Editing a minibinder against a viral NadR/Ttd14 AAA domain

The binder covers a surface near the C-terminus of its target, a NadR/Ttd14 AAA domain-containing protein from unclassified viruses. There, a leucine-rich helix lies beside strands bearing several charged side chains. The binder is a 64-residue miniprotein with three helices. All structures here are computer models, and every effect on binding is predicted from them, not measured.

Target sequence: MKIICIEGCHGCGKTEIISQLGKNYNVLDEGFLEMPKFTLPPQSFTMEFMWMSKWVERVLKLQIKNPSGVYFADRSPFSVLFYAPNGNILELTINKIINDLKIYANIEIITVYIDVQENILWNRIQERLKIEPYRRNYNEHKYSWMETTLKFYRENNHLWTHKIENNNDINIVVGDLVNIASLDCLLTNQL

Starting binder: MSFTLDDLQRLLASFPDVSDEIKDAVEEAYRALASAIEEDDPERADRLLDSFRRALSELLRARR

Folding the sequences together gives this model.
């Protein structure tokens, strides 16, 4: 089984890309995991760790149902490195988990970072805020938050299997993701 | 269902805006991977698959 995880700053097009892929391919949106409400803050280190653990459980359950399936996922376990306080300490743990999934469950995690030029990205964020004003609750109205998020993704190239750009037509990016998935399947079937 | 050098060259031809240097790097990475597969060296093939994935990423990123 393969999971193609789409990563990037808010406004890079992940939701739109997953929506387009979902027309013809298997997708894993963020709605496949609902986190229980506890006394802990939603983005606390513990709650982010629990989200990652539930993500792994969901993927293992999908593997039982469709052991040769290919899925496009919105985000990866590596998202917790940014969103969890002190989440950087989890990198080796996540790498170990991903390796266990590959060795013992024949589940391969492929991460694709969607990069966008800063000026284009900021324009997209501002346009989305007009339609979805609730995103202010997640600091998406703040330019400095975009800069901090971009810095994380751009400084952690070792986490991304592929890096592609969404500066122009989203259909090019959707095509690239389909090509990545198809080629990776063909090559790994030769192993 | 095999993926050949000819299959790769047809794929690379679909990226006319990408330099020959980047395309050659993808092709070189494929040849190394194909050699490891042919020699039945699964550990080397797995490492070379990661190298090919990185080269493919450079190809996709170079298209603008």
């Amino acid at each position: 089984m393969k999971i193609i995880c789409i990563e990037g700053c808010h406004g890079c097009g992940k939701t739109e890309i997953i929506s387009q892929l979902g027309k013809n391919y298997n997708v894993l949106d963020e709605g496949f995991l609902e986190m229980p409400k506890f006394t802990l803050p939603p983005q606390s280190f513990t709650m982010e760790f629990m989200w990652m653990s539930k993500w792994v459980e969901r993927v293992l359950k999908l593997q039982i149902k469709n052991p040769s399936g290919v899925y496009f996922a919105d985000r990866s376990p590596f998202s917790v490195l940014f969103y969890a306080p002190n989440g950087n300490i989890l990198e080796l743990t996540i790498n170990k988990i991903i390796n266990d999934l590959k060795i013992y469950a024949n589940i391969e995690i492929i991460t694709v970072y969607i990069d966008v030029q800063e000026n284009i990205l900021w324009n997209r964020i501002q346009e989305r805020l007009k339609i979805e004003p609730y995103r202010r609750n997640y600091n998406e109205h703040k330019y400095s938050w975009m800069e901090t998020t971009l810095k994380f993704y751009r400084e952690n190239n070792h986490l991304w299997t592929h890096k592609i750009e969404n500066n122009n037509d989203i259909n090019i990016v959707v095509g690239d993701l389909v090509n990545i998935a198809s080629l990776d399947c063909l090559l790994t079937n030769q192993l | 269902m095999s993926f050949t050098l000819d299959d790769l060259q047809r794929l690379l031809a679909s990226f006319p805006d990408v330099s020959d240097e980047i395309k050659d790097a993808v092709e070189e990475a494929y040849r190394a991977l194909a050699s490891a597969i042919e020699e039945d060296d699964p550990e080397r093939a797995d490492r070379l698959l990661d190298s090919f994935r990185r080269a493919l990423s450079e190809l996709l990123r170079a298209r603008r």

Each round edits the current lead, meaning the best design so far. Residues numbered above 100 belong to the target, and the others belong to the binder unless stated otherwise.

Round 1 compares Ser2His with the starting design, and predicted binding is about the same. Serine and histidine both only graze target Gln190 from the binder's N-terminal loop, so there seems little to gain or lose. The edit is not kept.

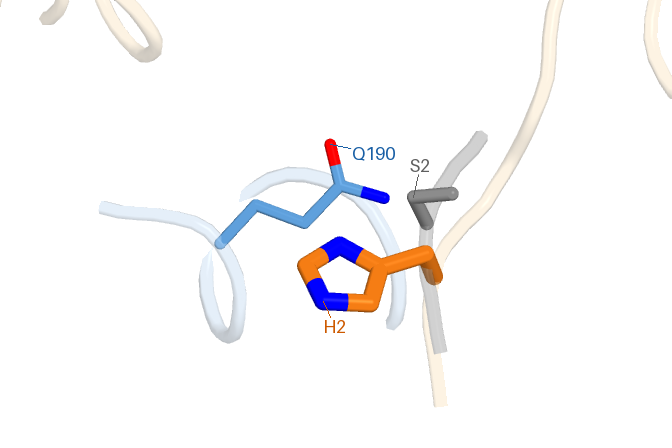
Ser2His near target Gln190, with the old side chain gray, the new one orange and the target blue. Throughout, dashed lines are the polar contacts of just the one model drawn; the discussion ignores those that don't recur across predictions.

Round 2 combines Ile37Met, Ala45Leu, Asp46Met and Arg53Leu, which sharply lower predicted affinity. In the current lead, helix 3 makes salt bridges from Asp46 to target Lys102 and from Arg53 to Glu108 and Asp184. Hydrophobic replacements cannot pair with those charges. That is a plausible cause, but the variant cannot be placed reliably on the target, and no edit can be blamed alone.

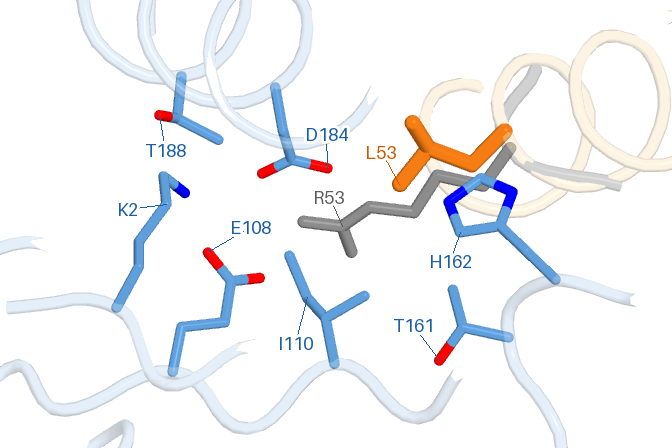
Arg53Leu overlaid on the earlier pose, near target Glu108, His162 and Asp184.

Following Leu56Asn in round 3, the complex is predicted to be less stable. Leu56, in helix 3, rests against target Leu183. The variant's position is uncertain, but a polar amide is probably a poor partner for that leucine.

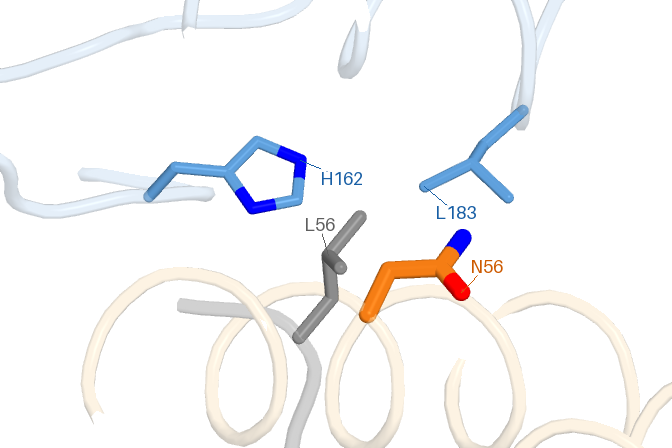
Leu56Asn beside target His162 and Leu183.

Round 4 brings Leu33Ser, Ile37Val, Leu60Lys and Arg63Tyr, and modelled binding is far worse. No dependable arrangement emerges. The edits shrink two helix 2 side chains facing the target helix, put a charge where Leu60 meets Ile164 and Ile180, and remove Arg63's salt bridge to Asp176. Any of these could contribute.

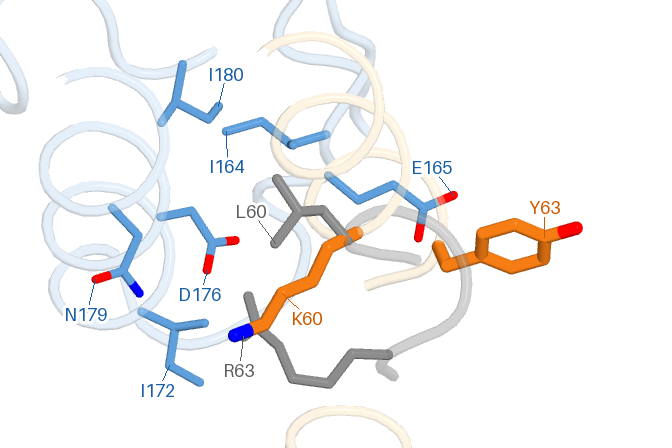
Arg63Tyr and Leu60Lys overlaid on the earlier pose, near target Ile164, Asp176 and Ile180.

In round 5, Arg63Ile reduces predicted affinity. Arg63, in the C-terminal loop, pairs with target Asp176, whereas isoleucine offers a carboxylate neither charge nor hydrogen bonds. This mismatch may explain the loss, though the variant's own contacts are unresolved.

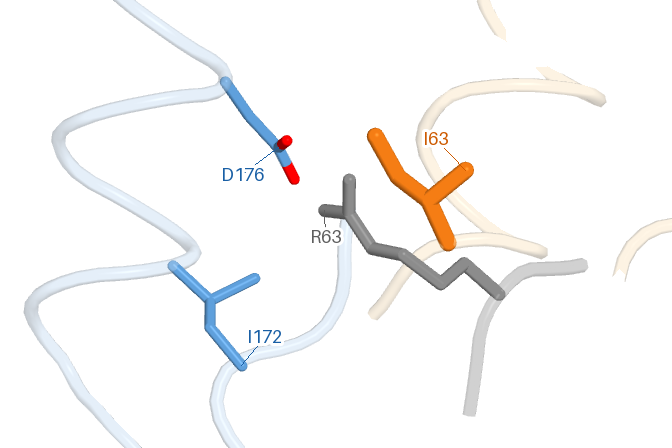
Arg63Ile overlaid on the earlier pose, near target Ile172 and Asp176.

After Met1Asn, Leu49Asp, Phe52Tyr and Leu60Glu in round 6, the computed complex is far less stable. Leu49 and Phe52 normally press on target Leu187, and Leu60 lies close to Asp176. Burying acids is costly, especially beside another acid, but with four edits and no trustworthy pose this remains an inference.

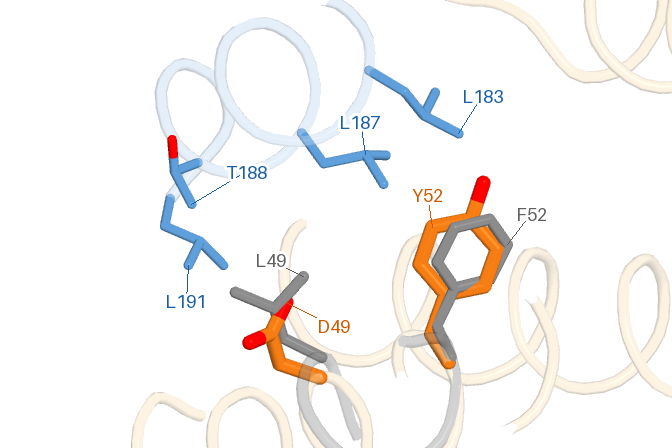
Leu49Asp and Phe52Tyr overlaid on the earlier pose, near target Leu183, Leu187 and Leu191.

Round 7 tests Arg61Gln, and predicted binding is roughly equivalent. Arg61, in helix 3, lies against target Glu165 and the similarly charged Lys163. Glutamine still touches Lys163, without the repulsion, but loses Glu165, and the two effects may cancel. The starting design remains the current lead.

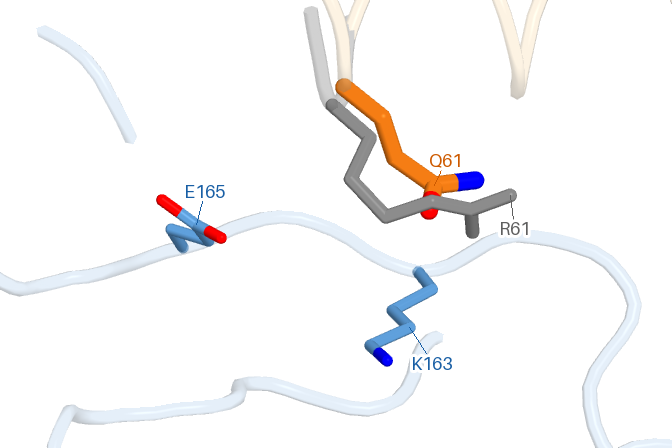
Arg61Gln beside target Lys163 and Glu165.

In round 8, Ile37Val, Asp46Met, Arg53Ile and Arg61Thr greatly weaken predicted affinity. The binder has no clear placement. As in round 2, the charges at 46 and 53 are gone, which strengthens the suspicion that their salt bridges matter, without isolating either position.

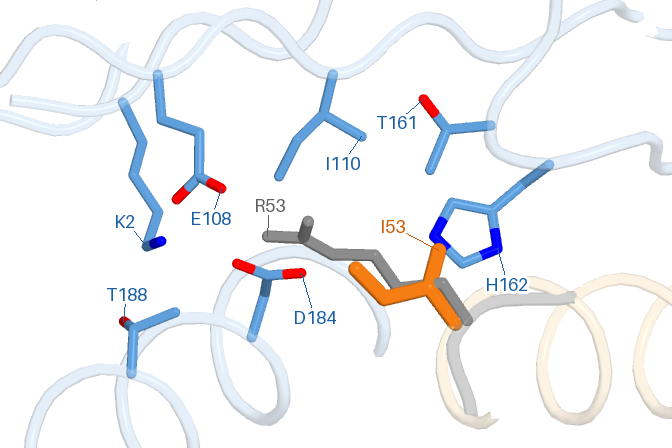
Arg53Ile overlaid on the earlier pose, near target Glu108, His162 and Asp184.

Following Leu33Phe in round 9, the complex is predicted to be far more stable. From helix 2, leucine reaches only target Leu187, while phenylalanine also reaches Gln190 and Leu191. The broad ring spans neighbouring turns of the target helix, probably burying more nonpolar surface. This variant becomes the current lead.

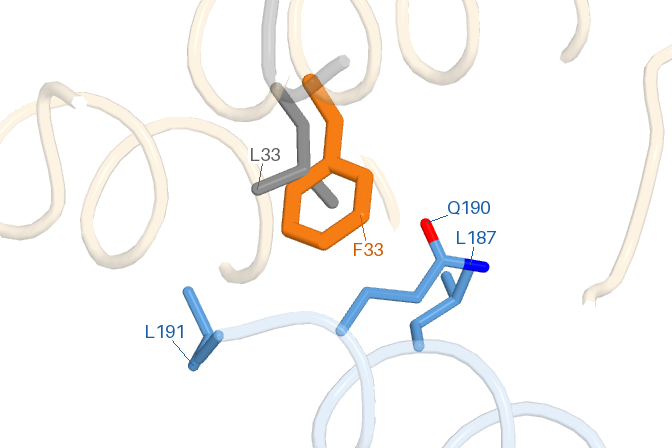
Leu33Phe beside target Leu187, Gln190 and Leu191.

Round 10 sets Asp6Glu, Gln9Arg, Phe33Ile and Asp46Glu against the current lead, and modelled binding is about equal. Positions 6 and 9 make no lasting contact, and Glu46 keeps the bridge to Lys102. Ile33 retains only Leu191, and the binder shifts: Phe3 loses Leu183 and Leu186, Leu11 moves from Leu183 to Leu186, and Leu8 and Phe15 gain Leu186 and Ser182, respectively. These new helix 1 contacts may offset the missing ring. None of the edits is kept.

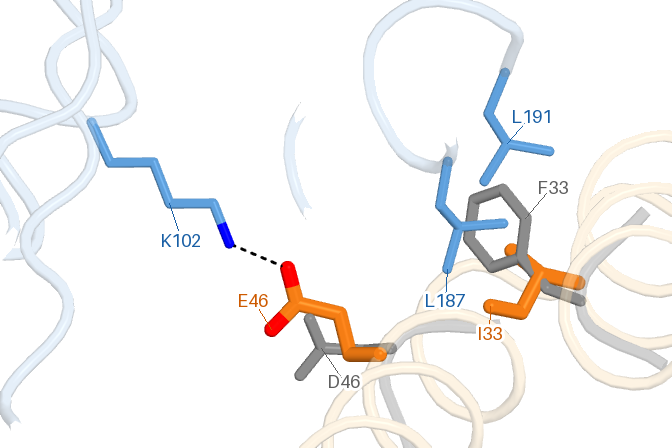
Phe33Ile and Asp46Glu near target Lys102, Leu187 and Leu191, with the old binder overlaid on the new pose.

In round 11, Arg64Met lowers predicted affinity. The terminal arginine hydrogen-bonds to the backbone of target Glu165, whereas methionine merely leans on that residue. Elsewhere, Arg53, Leu56 and Ser57 gain contacts with Ile110, His162 and Thr161, while Leu60 loses Asp176. The gains apparently do not repay the losses.

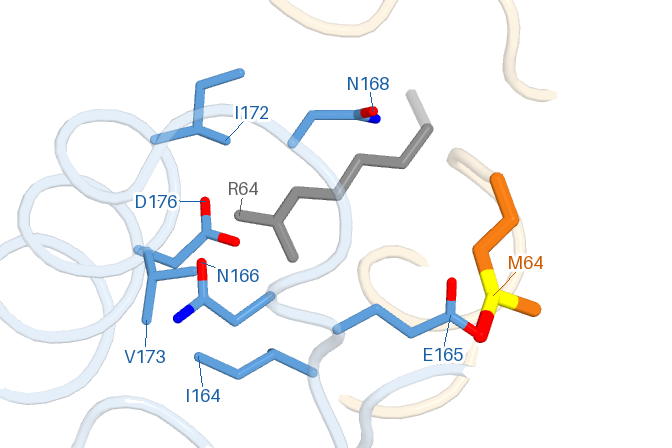
Arg64Met near target Ile164, Glu165 and Asp176.

With Leu60Arg in round 12, the modelled complex is far less stable. Leu60 touches both the target strand, at Ile164, and the helix, at Asp176 and Ile180. Arginine keeps Ile180 and hydrogen-bonds to Asn179, but the binder moves, Arg53 and Ser57 lose their hydrogen bonds to His162, and Leu11 leaves Leu183. A long, charged side chain seems to fit this largely nonpolar site badly enough to disturb distant contacts.

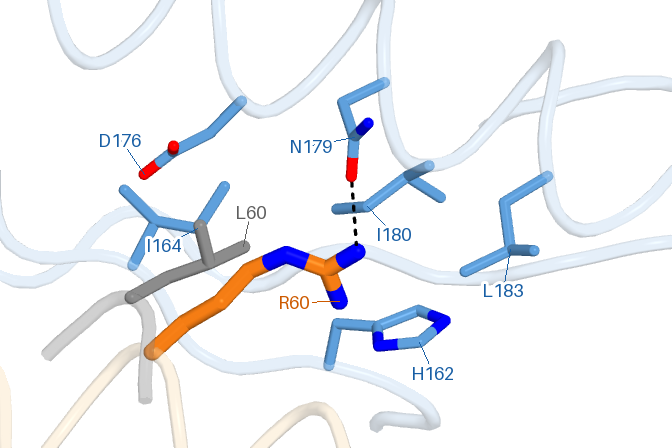
Leu60Arg among target Ile164, Asp176, Asn179 and Ile180.

Round 13 tries Arg63Asn, and predicted binding is about level, so the current lead stays. Asparagine gives up the Asp176 salt bridge and only brushes Ile172, so the bridge looks dispensable here. Isoleucine may have fared worse because this site prefers a polar residue, or because round 5 lacked Phe33.

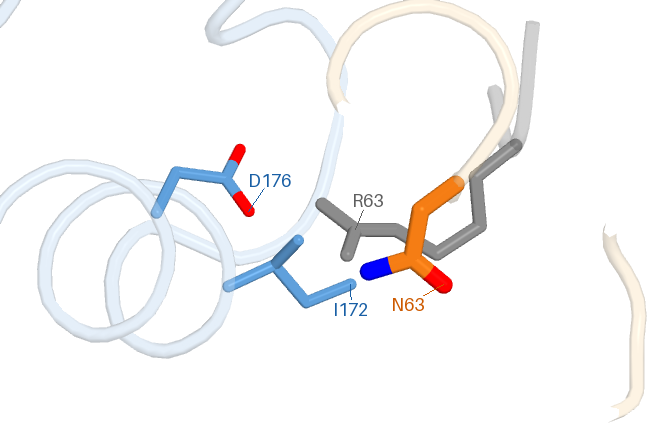
Arg63Asn near target Ile172 and Asp176.

In round 14, Arg61Gln, now alongside Phe33, leaves predicted affinity essentially unchanged. In the current lead, Arg61 forms a salt bridge with target Glu165 while still sitting near Lys163. Glutamine keeps the Lys163 contact and sheds both attraction and repulsion, again suggesting an even trade. It is not carried forward.

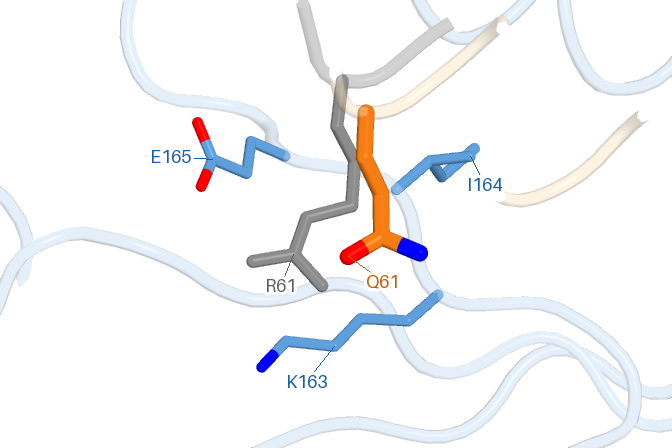
Arg61Gln beside target Lys163, Ile164 and Glu165.

Following Arg61Ile in round 15, the complex is predicted to be less stable. Like glutamine, isoleucine keeps Lys163 and loses Glu165, so the contacts do not explain the difference. A branched, nonpolar side chain may be less suited to a helix end in charged surroundings.

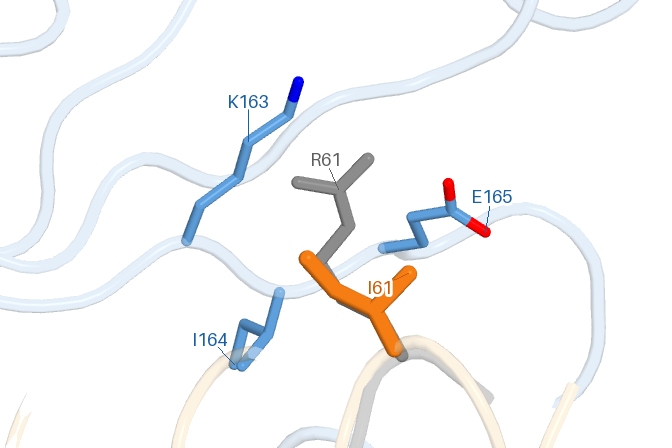
Arg61Ile beside target Lys163, Ile164 and Glu165.

Round 16 tests Ile37Val, and computed binding is much the same. The shorter helix 2 side chain holds on to target Gln190 but no longer reaches Leu191, a loss that Phe33 may cushion. The current lead keeps isoleucine.

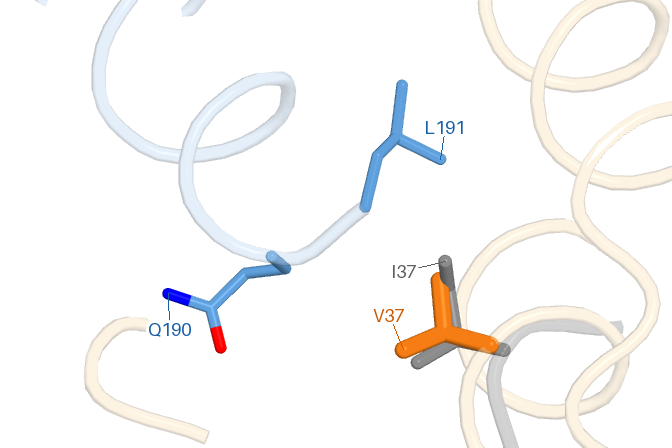
Ile37Val beside target Gln190 and Leu191.

In round 17, Leu56Tyr raises predicted affinity. Tyrosine touches the same target residues as leucine does in the current lead, Ile180 and Leu183, while Phe52 gains contact with Leu183 and Leu11 loses it. Unlike the asparagine of round 3, tyrosine offers a large nonpolar face, which probably covers this patch more fully. The edit joins Leu33Phe in the current lead.

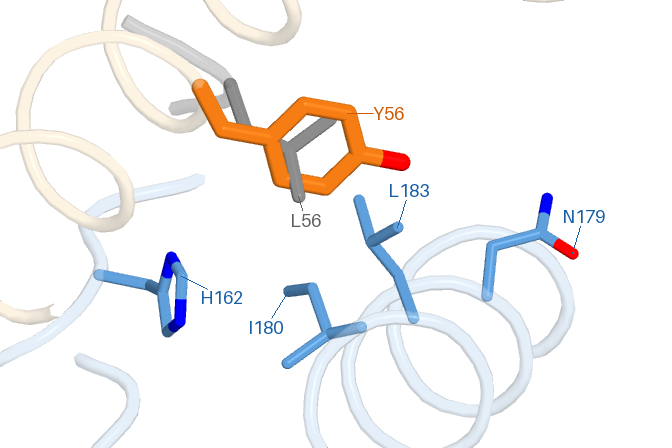
Leu56Tyr among target His162, Asn179, Ile180 and Leu183.

After Met1Arg, Ser2Lys, Asp46Glu and Leu48Glu in round 18, the modelled complex is more stable. Binder positions 1 and 2 still only skim Leu186 and Gln190, and position 48 has no steady partner before or after. The longer Glu46 keeps the Lys102 bridge, reaches Leu191 and avoids aspartate's closeness to the acidic Glu108. Arg61 also gains a hydrogen bond to the Lys163 backbone, and Gln190 rests against Phe33 instead of Ile37. Glu46 is a tempting explanation, but it is never tested alone and also appears in the neutral round 10. All four edits are kept.

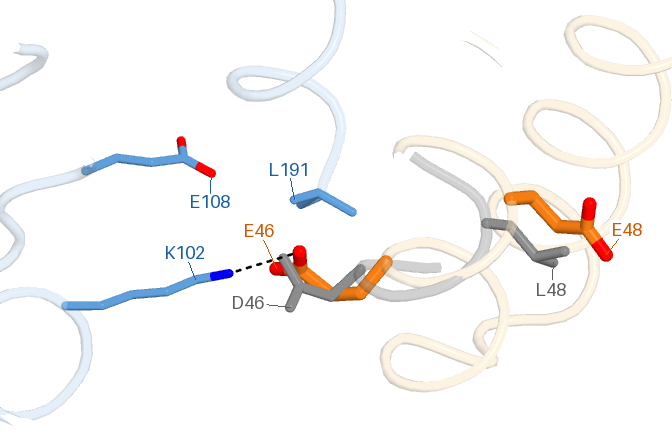
Asp46Glu and Leu48Glu with target Lys102, Glu108 and Leu191.

The best design overall carries Met1Arg, Ser2Lys, Leu33Phe, Asp46Glu, Leu48Glu and Leu56Tyr. It is predicted to bind far better than the start, and its interface is modelled with confidence.

Final binder: RKFTLDDLQRLLASFPDVSDEIKDAVEEAYRAFASAIEEDDPERAERELDSFRRAYSELLRARR

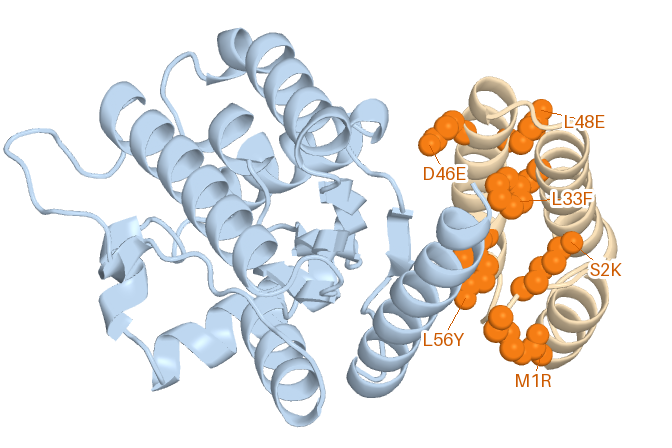
The final complex, with the target pale blue, the binder pale orange and side chains that differ from the start as orange spheres.

The predictions favor broad hydrophobic coverage of the target helix from Ile180 to Leu191. The clearest gains come from aromatic rings, phenylalanine at binder position 33 and tyrosine at 56, with Phe3, Tyr30, Leu49 and Phe52 gathered around Leu187. Leucine suits position 60, between the target's helix and strand, and position 37 accepts isoleucine or valine.

Beside this core, the favored designs keep an acid at 46 for Lys102 and arginine at 53 for Glu108 and Asp184, although that evidence comes only from combined edits. Positions 61 and 63 tolerate glutamine and asparagine, respectively, and 64 prefers arginine to methionine. The predictions argue against charge at 60, a small polar residue at 56, and hydrophobic replacements along the polar rim at 61, 63 and 64.